# Nanobody mutations against an Octopus bimaculoides doublecortin domain-containing protein

Target, a doublecortin domain-containing protein from Octopus bimaculoides (possibly a single domain of it): MSLIELSPSEIRYSQDSIKATFQNGTPLSDVIADIISGRKSPNDIPSIDVYLRNGTYYSSDNRRLYVFKEVQRIQPDLKIKVILNRILFVPKLTTRNGGRSIEIRD

Starting nanobody, numbered sequentially along the chain: EVQLQESGGGLVQAGGSLRLSCAASGSIISRYDMGWYRQAPGKQREVVAVIRRSGSTIYVDSVKGRFTISRDNAKNTVYLQMNSLKPEDTAVYYCNVNDWSGIDLGEWGKGTLVTVSS

Structure prediction before any mutation:
């Protein structure tokens, strides 16, 4: 494992859909708004895990990745510190858009 | 639901050592990845070290070889041993619990101040 800096745009989703809230009930949209307004820093969100598969980065932390990608629409120079996992076994991904987009359930 | 309390901060001369502790209550930390973060005055919070529930560890490059993160699951406590301290290490240090599944935002402690004088 190593810590590296990536743009959220370099990272693909590993799922086709996510819920609109974190497990504690906090809406994803509230966290996005807090970051854009400056009430919260992107660095106040714990680092996400990233896996390299066939030259492309993927994350299993899809809700946090979504938040970062939405913030990046407003703050296009955003970079985030991520945990790069060096395990090269990558499970088969079945996402429809190669993990480029994600649908919100609920 | 997890409550985190950091301790062990203080004033230390450059080259010195400190050991930070993070006592957790309200949940069992063996289920989670844990981390230490820091925020220097006027700067954004940054990750310092992460320890996986498996025991694997990772460090930011600036602290590799000087800092050691560890956990004692029986005491529900995470530690940060800080050696060869530099003035650049001056910051408020925060403990964090995270859900390795990516479903949660995690929980933060209140922080403990470390001041390293030259």
């Amino acid at each position: 494992m190593s810590l590296i800096e990536l743009s959220p745009s370099e990272i693909r989703y590993s799922q086709d859909s996510i819920k609109a809230t974190f497990q504690n009930g906090t809406p994803l949209s509230d966290v996005i708004a807090d970051i854009i307004s400056g009430r919260k820093s992107p660095n106040d969100i714990p680092s996400i895990d990233v896996y390299l598969r066939n030259g492309t980065y993927y994350s299993s932390d899809n809700r946090r990745l979504y938040v970062f990608k939405e913030v990046q629409r407003i703050q296009p120079d955003l970079k985030i510190k991520v945990i790069l996992n060096r395990i090269l076994f990558v499970p088969k991904l079945t996402t429809r858009n190669g993990g480029r987009s994600i649908e919100i359930r609920d | 639901e997890v409550q985190l309390q950091e301790s062990g901060g203080g004033l230390v001369q450059a080259g010195g050592s400190l050991r930070l502790s993070c006592a957790a209550s309200g949940s069992i930390i063996s289920r989670y990845d844990m981390g230490w973060y820091r925020q220097a005055p006027g700067k954004q919070r940054e990750v310092v070290a992460v320890i996986r529930r498996s025991g694997s560890t990772i460090y930011v490059d600036s602290v590799k070889g000087r800092f050691t993160i560890s956990r004692d699951n029986a005491k529900n406590t995470v530690y940060l041993q800080m050696n060869s301290l530099k003035p650049e290490d001056t910051a408020v240090y925060y403990c964090n619990v995270n859900d390795w599944s990516g479903i949660d935002l995690g929980e933060w402690g209140k922080g403990t101040l470390v001041t390293v004088s030259s």

All structures and binding outcomes here are computed predictions, not measurements.

## 1. R52N

Once R52N is in CDR2, predicted affinity is far lower. Binder Arg52 lies against target Met1, forms a salt bridge with Asp49 and hydrogen-bonds to Asn85. The mutant has no reliable binding pose, plausibly because the short, neutral asparagine cannot replace the salt bridge. The starting design remains the baseline.

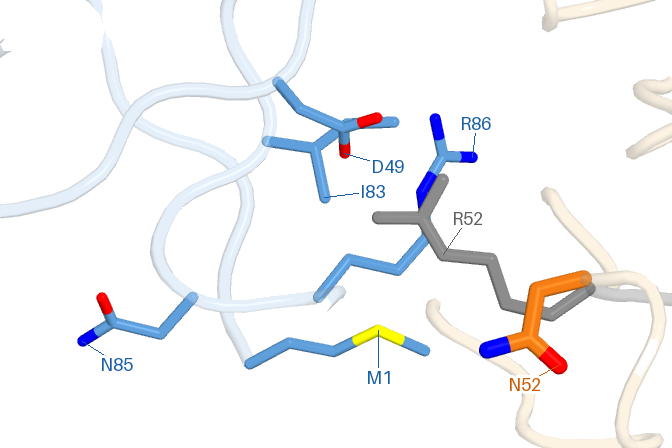
R52N near target Met1, Asp49 and Asn85, with the old side chain in gray, the new one in orange and target residues in blue. Here and below, any dashes link polar atoms that lie close in one sampled model; the text follows the consensus of the predictions, so the two can differ.

## 2. W100K

W100K renders the binder more potent at binding the target in the model. In CDR3, Trp100 only grazes target Asp49 and Asp61, whereas Lys100 forms salt bridges with both. A flexible, positive side chain appears to suit this acidic patch better than an aromatic ring. The mutant becomes the baseline.

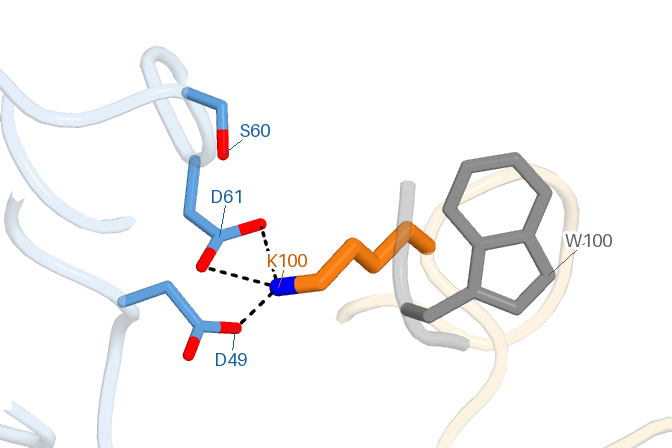
W100K beside target Asp49, Ser60 and Asp61.

## 3. Y59F, D104I and G106F

Together, Y59F, D104I and G106F probably make little difference to predicted binding. In CDR2, residue 59 hardly reaches target Leu3 with either ring. In CDR3, Ile104 keeps the aspartate's contact with target Phe22 and adds Pro46 and a backbone hydrogen bond to Asn24, but gives up a salt bridge with Arg63 and a backbone hydrogen bond to Arg64. Phe106 rests on target Phe22, Val31 and Ile45, where glycine only brushed Pro46.

Other losses include the salt bridge from binder Lys100 to target Asp61. The added hydrophobic packing and the lost polar contacts may cancel out, and the baseline stays as it is.

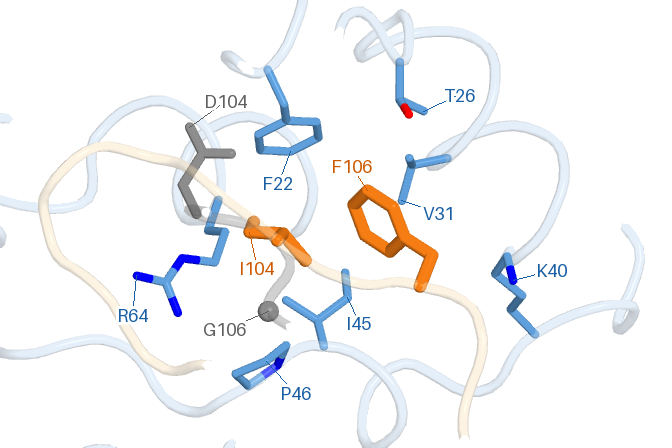
D104I and G106F among target Phe22, Val31, Ile45, Pro46 and Arg64.

## 4. R52L, K100R and S101T

With R52L, K100R and S101T introduced, the computed affinity for the target falls sharply. In the baseline, binder Arg52 and Lys100 both pair with target Asp49, and Ser101 makes a backbone hydrogen bond to target Gln23. The mutant cannot be placed on the target with confidence. The two CDR3 changes are conservative, so losing the charge at 52 is the likeliest cause, as with R52N, although this mutant does not isolate it. All three are dropped.

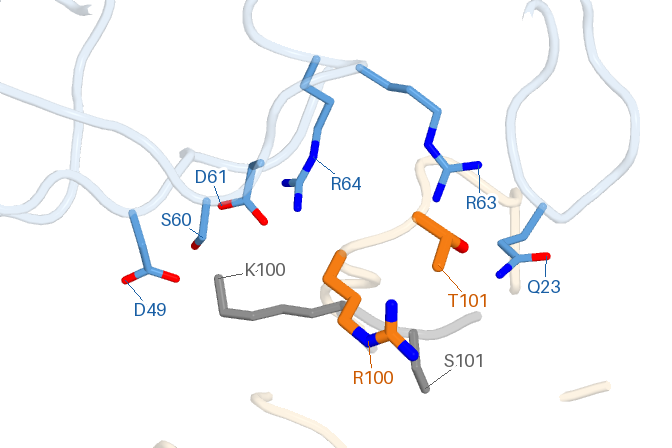
K100R and S101T laid onto the baseline pose, near target Gln23, Asp49, Asp61 and Arg64.

## 5. I58Q, G102T and D104V

With I58Q, G102T and D104V, the modelled hold on the target is about the same. Gln58 in CDR2 covers target Met1, Ser2, Leu3 and Ile83 just as isoleucine does, suggesting that this site does not require a hydrophobic residue. In CDR3, residue 102 remains marginal, and Val104 exchanges the aspartate's contacts with target Phe22, Arg63 and Arg64 for packing on Lys40.

The pose shifts, gaining a salt bridge from binder Glu46 to target Lys81 and contacts with target Leu3, while binder Tyr37 and Gln44 lose hydrogen bonds. These changes seem to balance, and none of the mutations is kept.

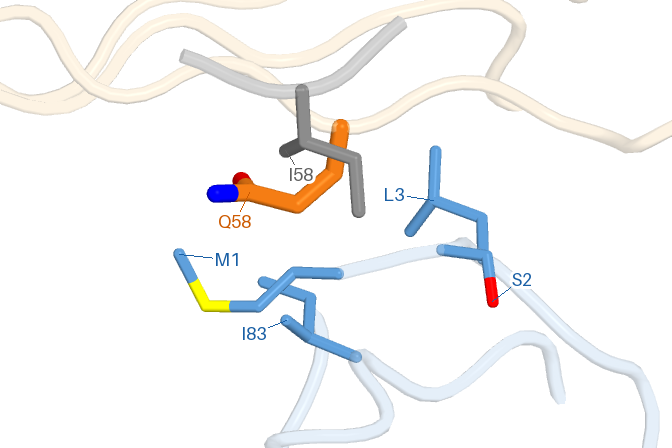
I58Q against target Met1, Ser2, Leu3 and Ile83.

## 6. N98K

Once N98K is in the sequence, expected affinity is much lower. Asn98 in CDR3 sits against target Pro46, and with lysine there the model finds no dependable pose. A longer, charged side chain may be hard to accommodate beside the nonpolar proline ring. Asn98 stays.

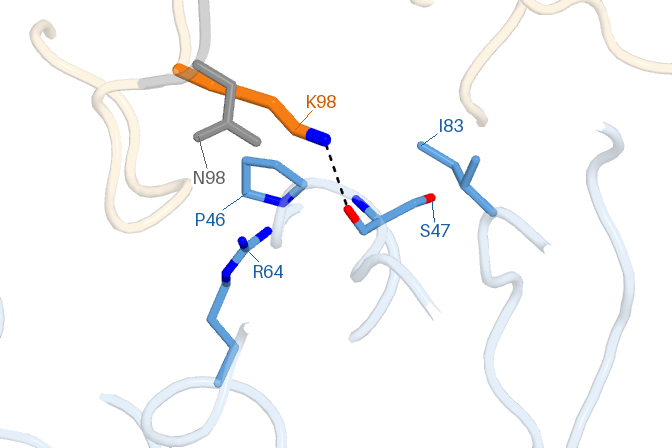
N98K near target Pro46, Ser47 and Arg64.

## 7. S101L

S101L is predicted to render the binder neither appreciably more nor less potent. Serine and leucine at this CDR3 position both hydrogen-bond to target Gln23 through their backbone. Leucine adds no contact of its own, which likely explains the tie. The baseline keeps Ser101.

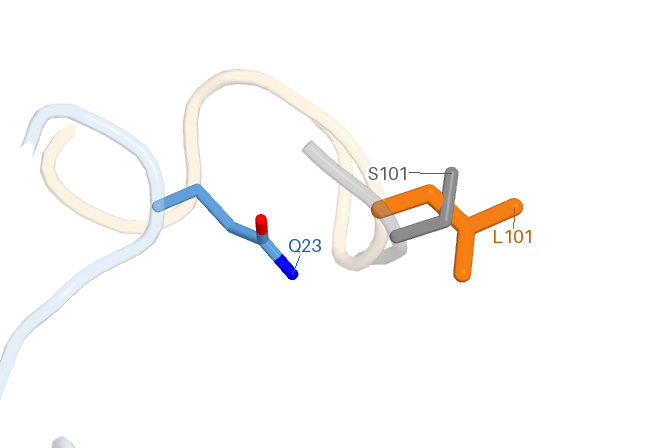
S101L next to target Gln23.

## 8. R52K, I58A and Y59M

The CDR2 combination R52K, I58A and Y59M probably improves binding, according to the prediction. Lys52 preserves the salt bridge with target Asp49 and the packing on Met1, but lacks arginine's contacts with Ile83 and Asn85. Ala58 still meets target Met1 and Ser2 while letting go of Leu3 and Ile83. Met59, like the tyrosine, hardly reaches target Leu3.

Nearby, binder Ser56 now contacts target Met1 and binder Val60 contacts target Leu3, although binder Trp108 loses its hydrogen bond to the target's Asp44 backbone. Smaller side chains may let CDR2 settle against the target's N-terminus, but no single mutation can be credited. All three enter the baseline.

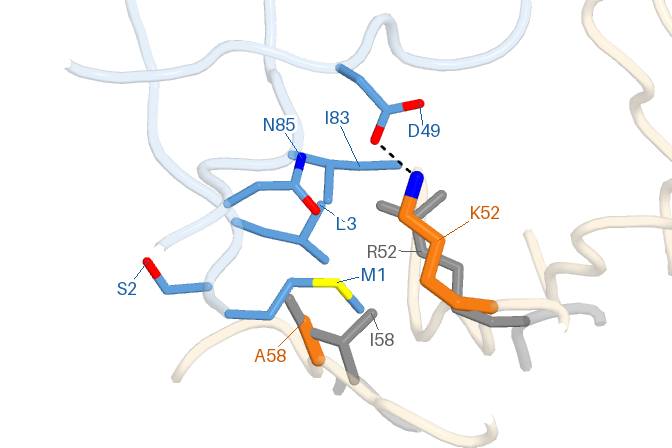
R52K and I58A beside target Met1, Ser2, Leu3, Asp49 and Ile83.

## 9. G106N

With G106N introduced, predicted affinity rises. Gly106 in CDR3 only brushes target Pro46, while Asn106 lies against it and hydrogen-bonds to the backbone of target Asp44. A compact amide seems well matched to this exposed backbone.

The pose also shifts. Binder Met59 gains a backbone-to-backbone hydrogen bond with target Leu3, binder Lys100 gains a backbone hydrogen bond to target Arg64, and binder Ile103 takes over from Leu105 on target Phe22. Binder Asp33 no longer sits close to the like-charged target Asp49, which may help too. This mutant is the new baseline.

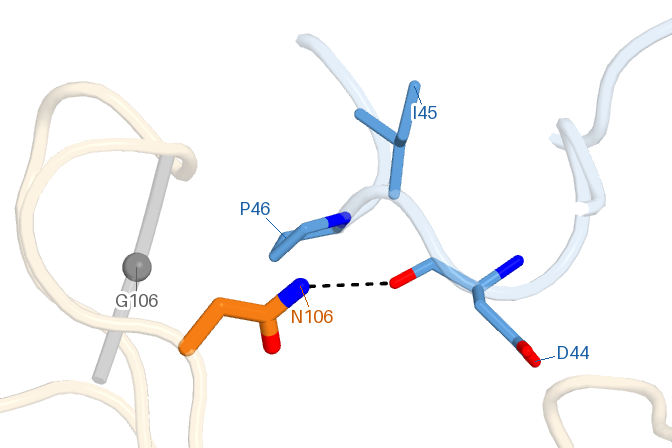
G106N alongside target Asp44, Ile45 and Pro46.

## 10. T57K

With T57K, the computed hold on the target is essentially unchanged. Threonine and lysine at this CDR2 position both make only glancing contact with target Met1, and the added charge finds no partner. Thr57 is retained.

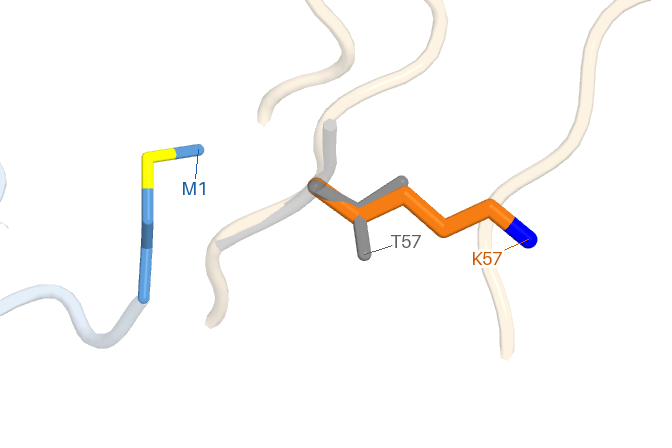
T57K near target Met1.

## 11. N98K, G102F and I103V

Once N98K, G102F and I103V are in CDR3, modelled affinity is far lower. Lys98 extends the asparagine's contact with target Pro46 to Asp44 and Ile45 and hydrogen-bonds to the Asn43 backbone. Ile103 covers target Phe22, Thr26, Val31 and Ile45, but Val103 keeps only Thr26. Phe102, replacing a glycine with little contact, occupies much of the vacated patch.

Elsewhere, binder Arg45 loses its salt bridge with target Asp44, and binder Lys52 and Ser56 come away from target Met1. The many new contacts apparently do not make up for the disturbed ones. N98K is a suspect, given its result alone, but the other two may contribute. The baseline is unchanged.

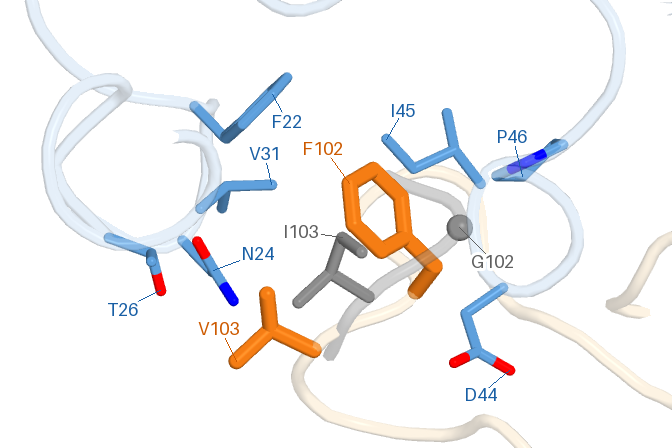
G102F and I103V, with the old binder laid onto the new pose, near target Phe22, Thr26, Val31, Ile45 and Pro46.

## 12. K52Y

K52Y renders the binder far less potent in the prediction. Binder Lys52 rests on target Met1 and pairs with Asp49, and the tyrosine mutant yields no trustworthy pose. Asparagine, leucine and tyrosine differ in size and polarity but are all uncharged, which points to a need for positive charge here. Lys52 stays.

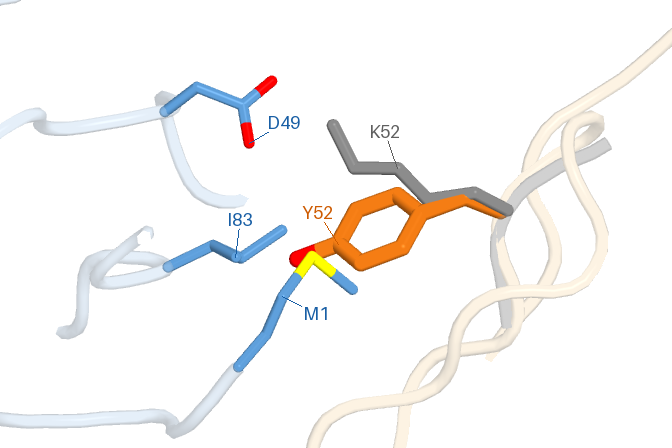
K52Y laid onto the baseline pose, near target Met1, Asp49 and Ile83.

## 13. A58G

A58G probably impairs binding, as modelled. Binder Ala58 fits against target Met1 and Ser2, whereas glycine only skims Met1 and Leu3. Isoleucine, glutamine and alanine all pack here, so the site seems to need at least a methyl group. The baseline keeps Ala58.

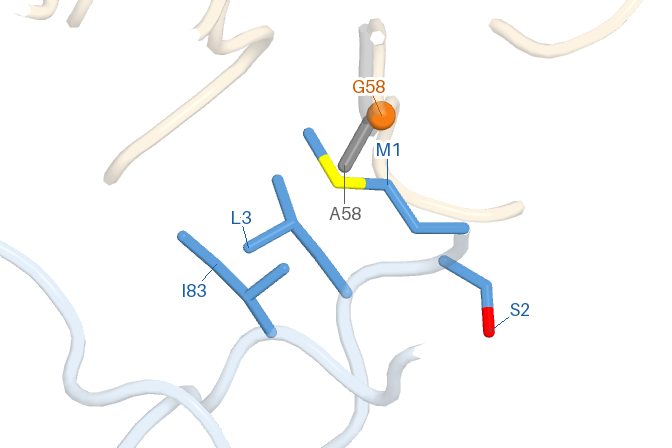
A58G opposite target Met1, Ser2 and Leu3.

## 14. D104G

With D104G introduced, expected affinity falls. In the current pose, binder Asp104 lies against target Gln23 and Asn24 and hydrogen-bonds to the Asn24 backbone. Glycine keeps only a faint contact with Asn24. Since isoleucine and valine are tolerated in combinations on an earlier baseline, the cost may come from lost packing or a floppier CDR3 more than from lost charge. Asp104 is kept.

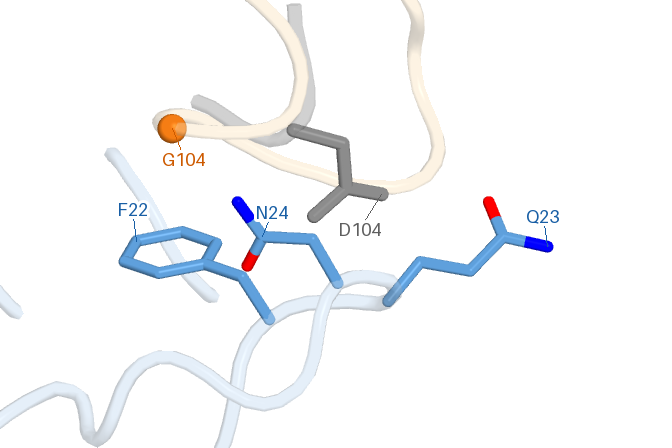
D104G beside target Phe22, Gln23 and Asn24.

## 15. N106R

With N106R, the predicted hold on the target loosens greatly. Binder Arg106 makes no lasting contact, so the asparagine's hydrogen bond to the target's Asp44 backbone and its packing on Pro46 disappear. The pose shifts, undoing the backbone hydrogen bonds of binder Met59 and Lys100 and bringing binder Asp33 back near target Asp49.

Bulk alone is an unlikely explanation, because phenylalanine is tolerated here in an earlier combination. The long, charged side chain may simply fit this surface poorly. Asn106 stays.

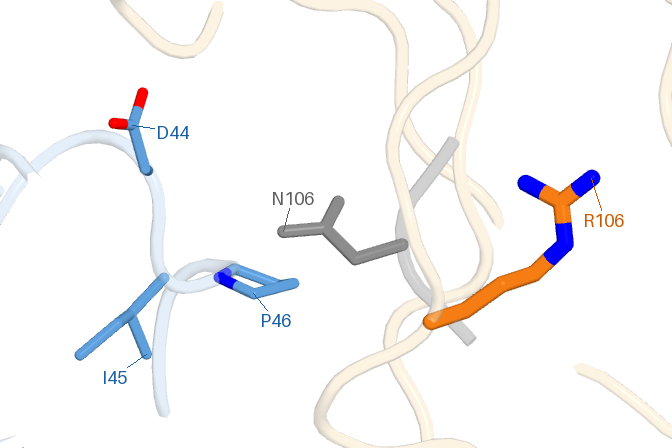
N106R near target Asp44, Ile45 and Pro46.

## 16. G102I

Once G102I is in the sequence, computed affinity is lower. Neither side chain at this CDR3 position engages much: glycine grazes target Pro46 and Arg64, and isoleucine grazes Gln23. The changes lie elsewhere. Binder Met59 loses its backbone bond to target Leu3, binder Asn98 trades packing on target Pro46 for a hydrogen bond to the Ser47 backbone, and binder Asp33 again approaches target Asp49.

Glycine may allow a loop shape that this pose relies on, although threonine is tolerated in a combination on an earlier baseline. Gly102 is retained.

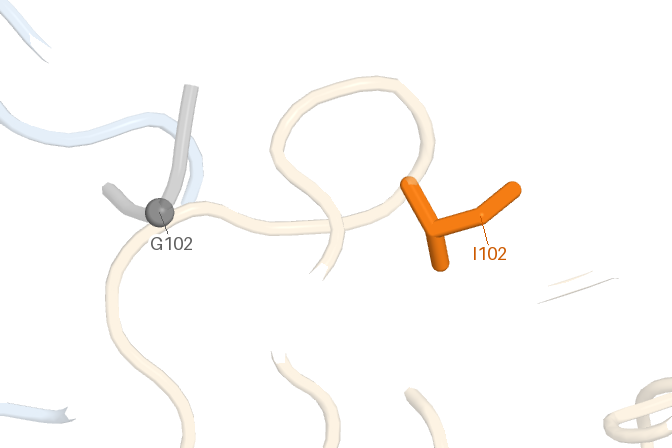
G102I with the old binder laid onto the new pose, with no target residue close enough to be drawn.

## The resulting design

The best design is mutant 9, which carries R52K, I58A, Y59M, W100K and G106N. It is predicted to bind far better than the starting nanobody, and its modelled interface is a confident one.

Final sequence: EVQLQESGGGLVQAGGSLRLSCAASGSIISRYDMGWYRQAPGKQREVVAVIKRSGSTAMVDSVKGRFTISRDNAKNTVYLQMNSLKPEDTAVYYCNVNDKSGIDLNEWGKGTLVTVSS

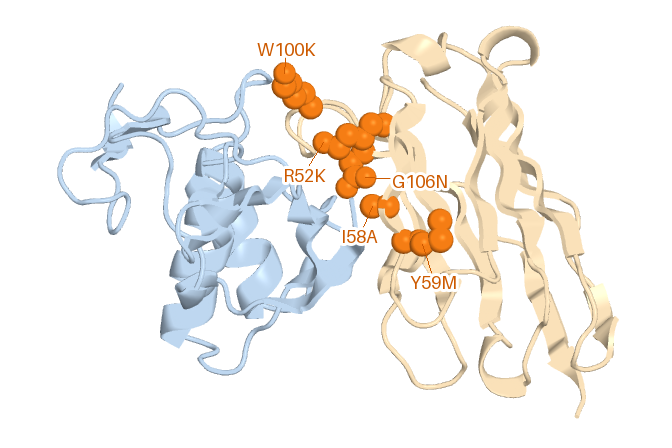
The whole final complex, with the target in pale blue, the binder in pale orange and the side chains that differ from the start as orange spheres.

## What the predictions favor

In CDR2, the predictions favor lysine or arginine at binder position 52, paired with target Asp49. Position 58 does best with a side chain to lay against target Met1 and Ser2, and alanine is enough. The backbone of binder residue 59 bonds to target Leu3.

In CDR3, lysine is preferred to tryptophan at 100, although in the final pose its notable contact is a backbone hydrogen bond to target Arg64 rather than the earlier salt bridges. Binder Ile103 covers the largely hydrophobic patch of target Phe22, Thr26, Val31 and Ile45, and binder Asp104 meets target Gln23 and Asn24. Compact, neutral asparagines at 98 and 106 suit target Pro46, with Asn106 also bonding to the target's Asp44 backbone. Side-chain swaps at 57 and 101 matter little.

The unmutated framework contributes as well. Binder Arg45 and Glu46 form salt bridges with target Asp44 and Lys81, respectively, and binder Val47 and Val60 rest on target Leu3.

The predictions disfavor an uncharged residue at binder position 52, lysine at 98, arginine at 106, isoleucine at 102, and glycine at 58 or 104.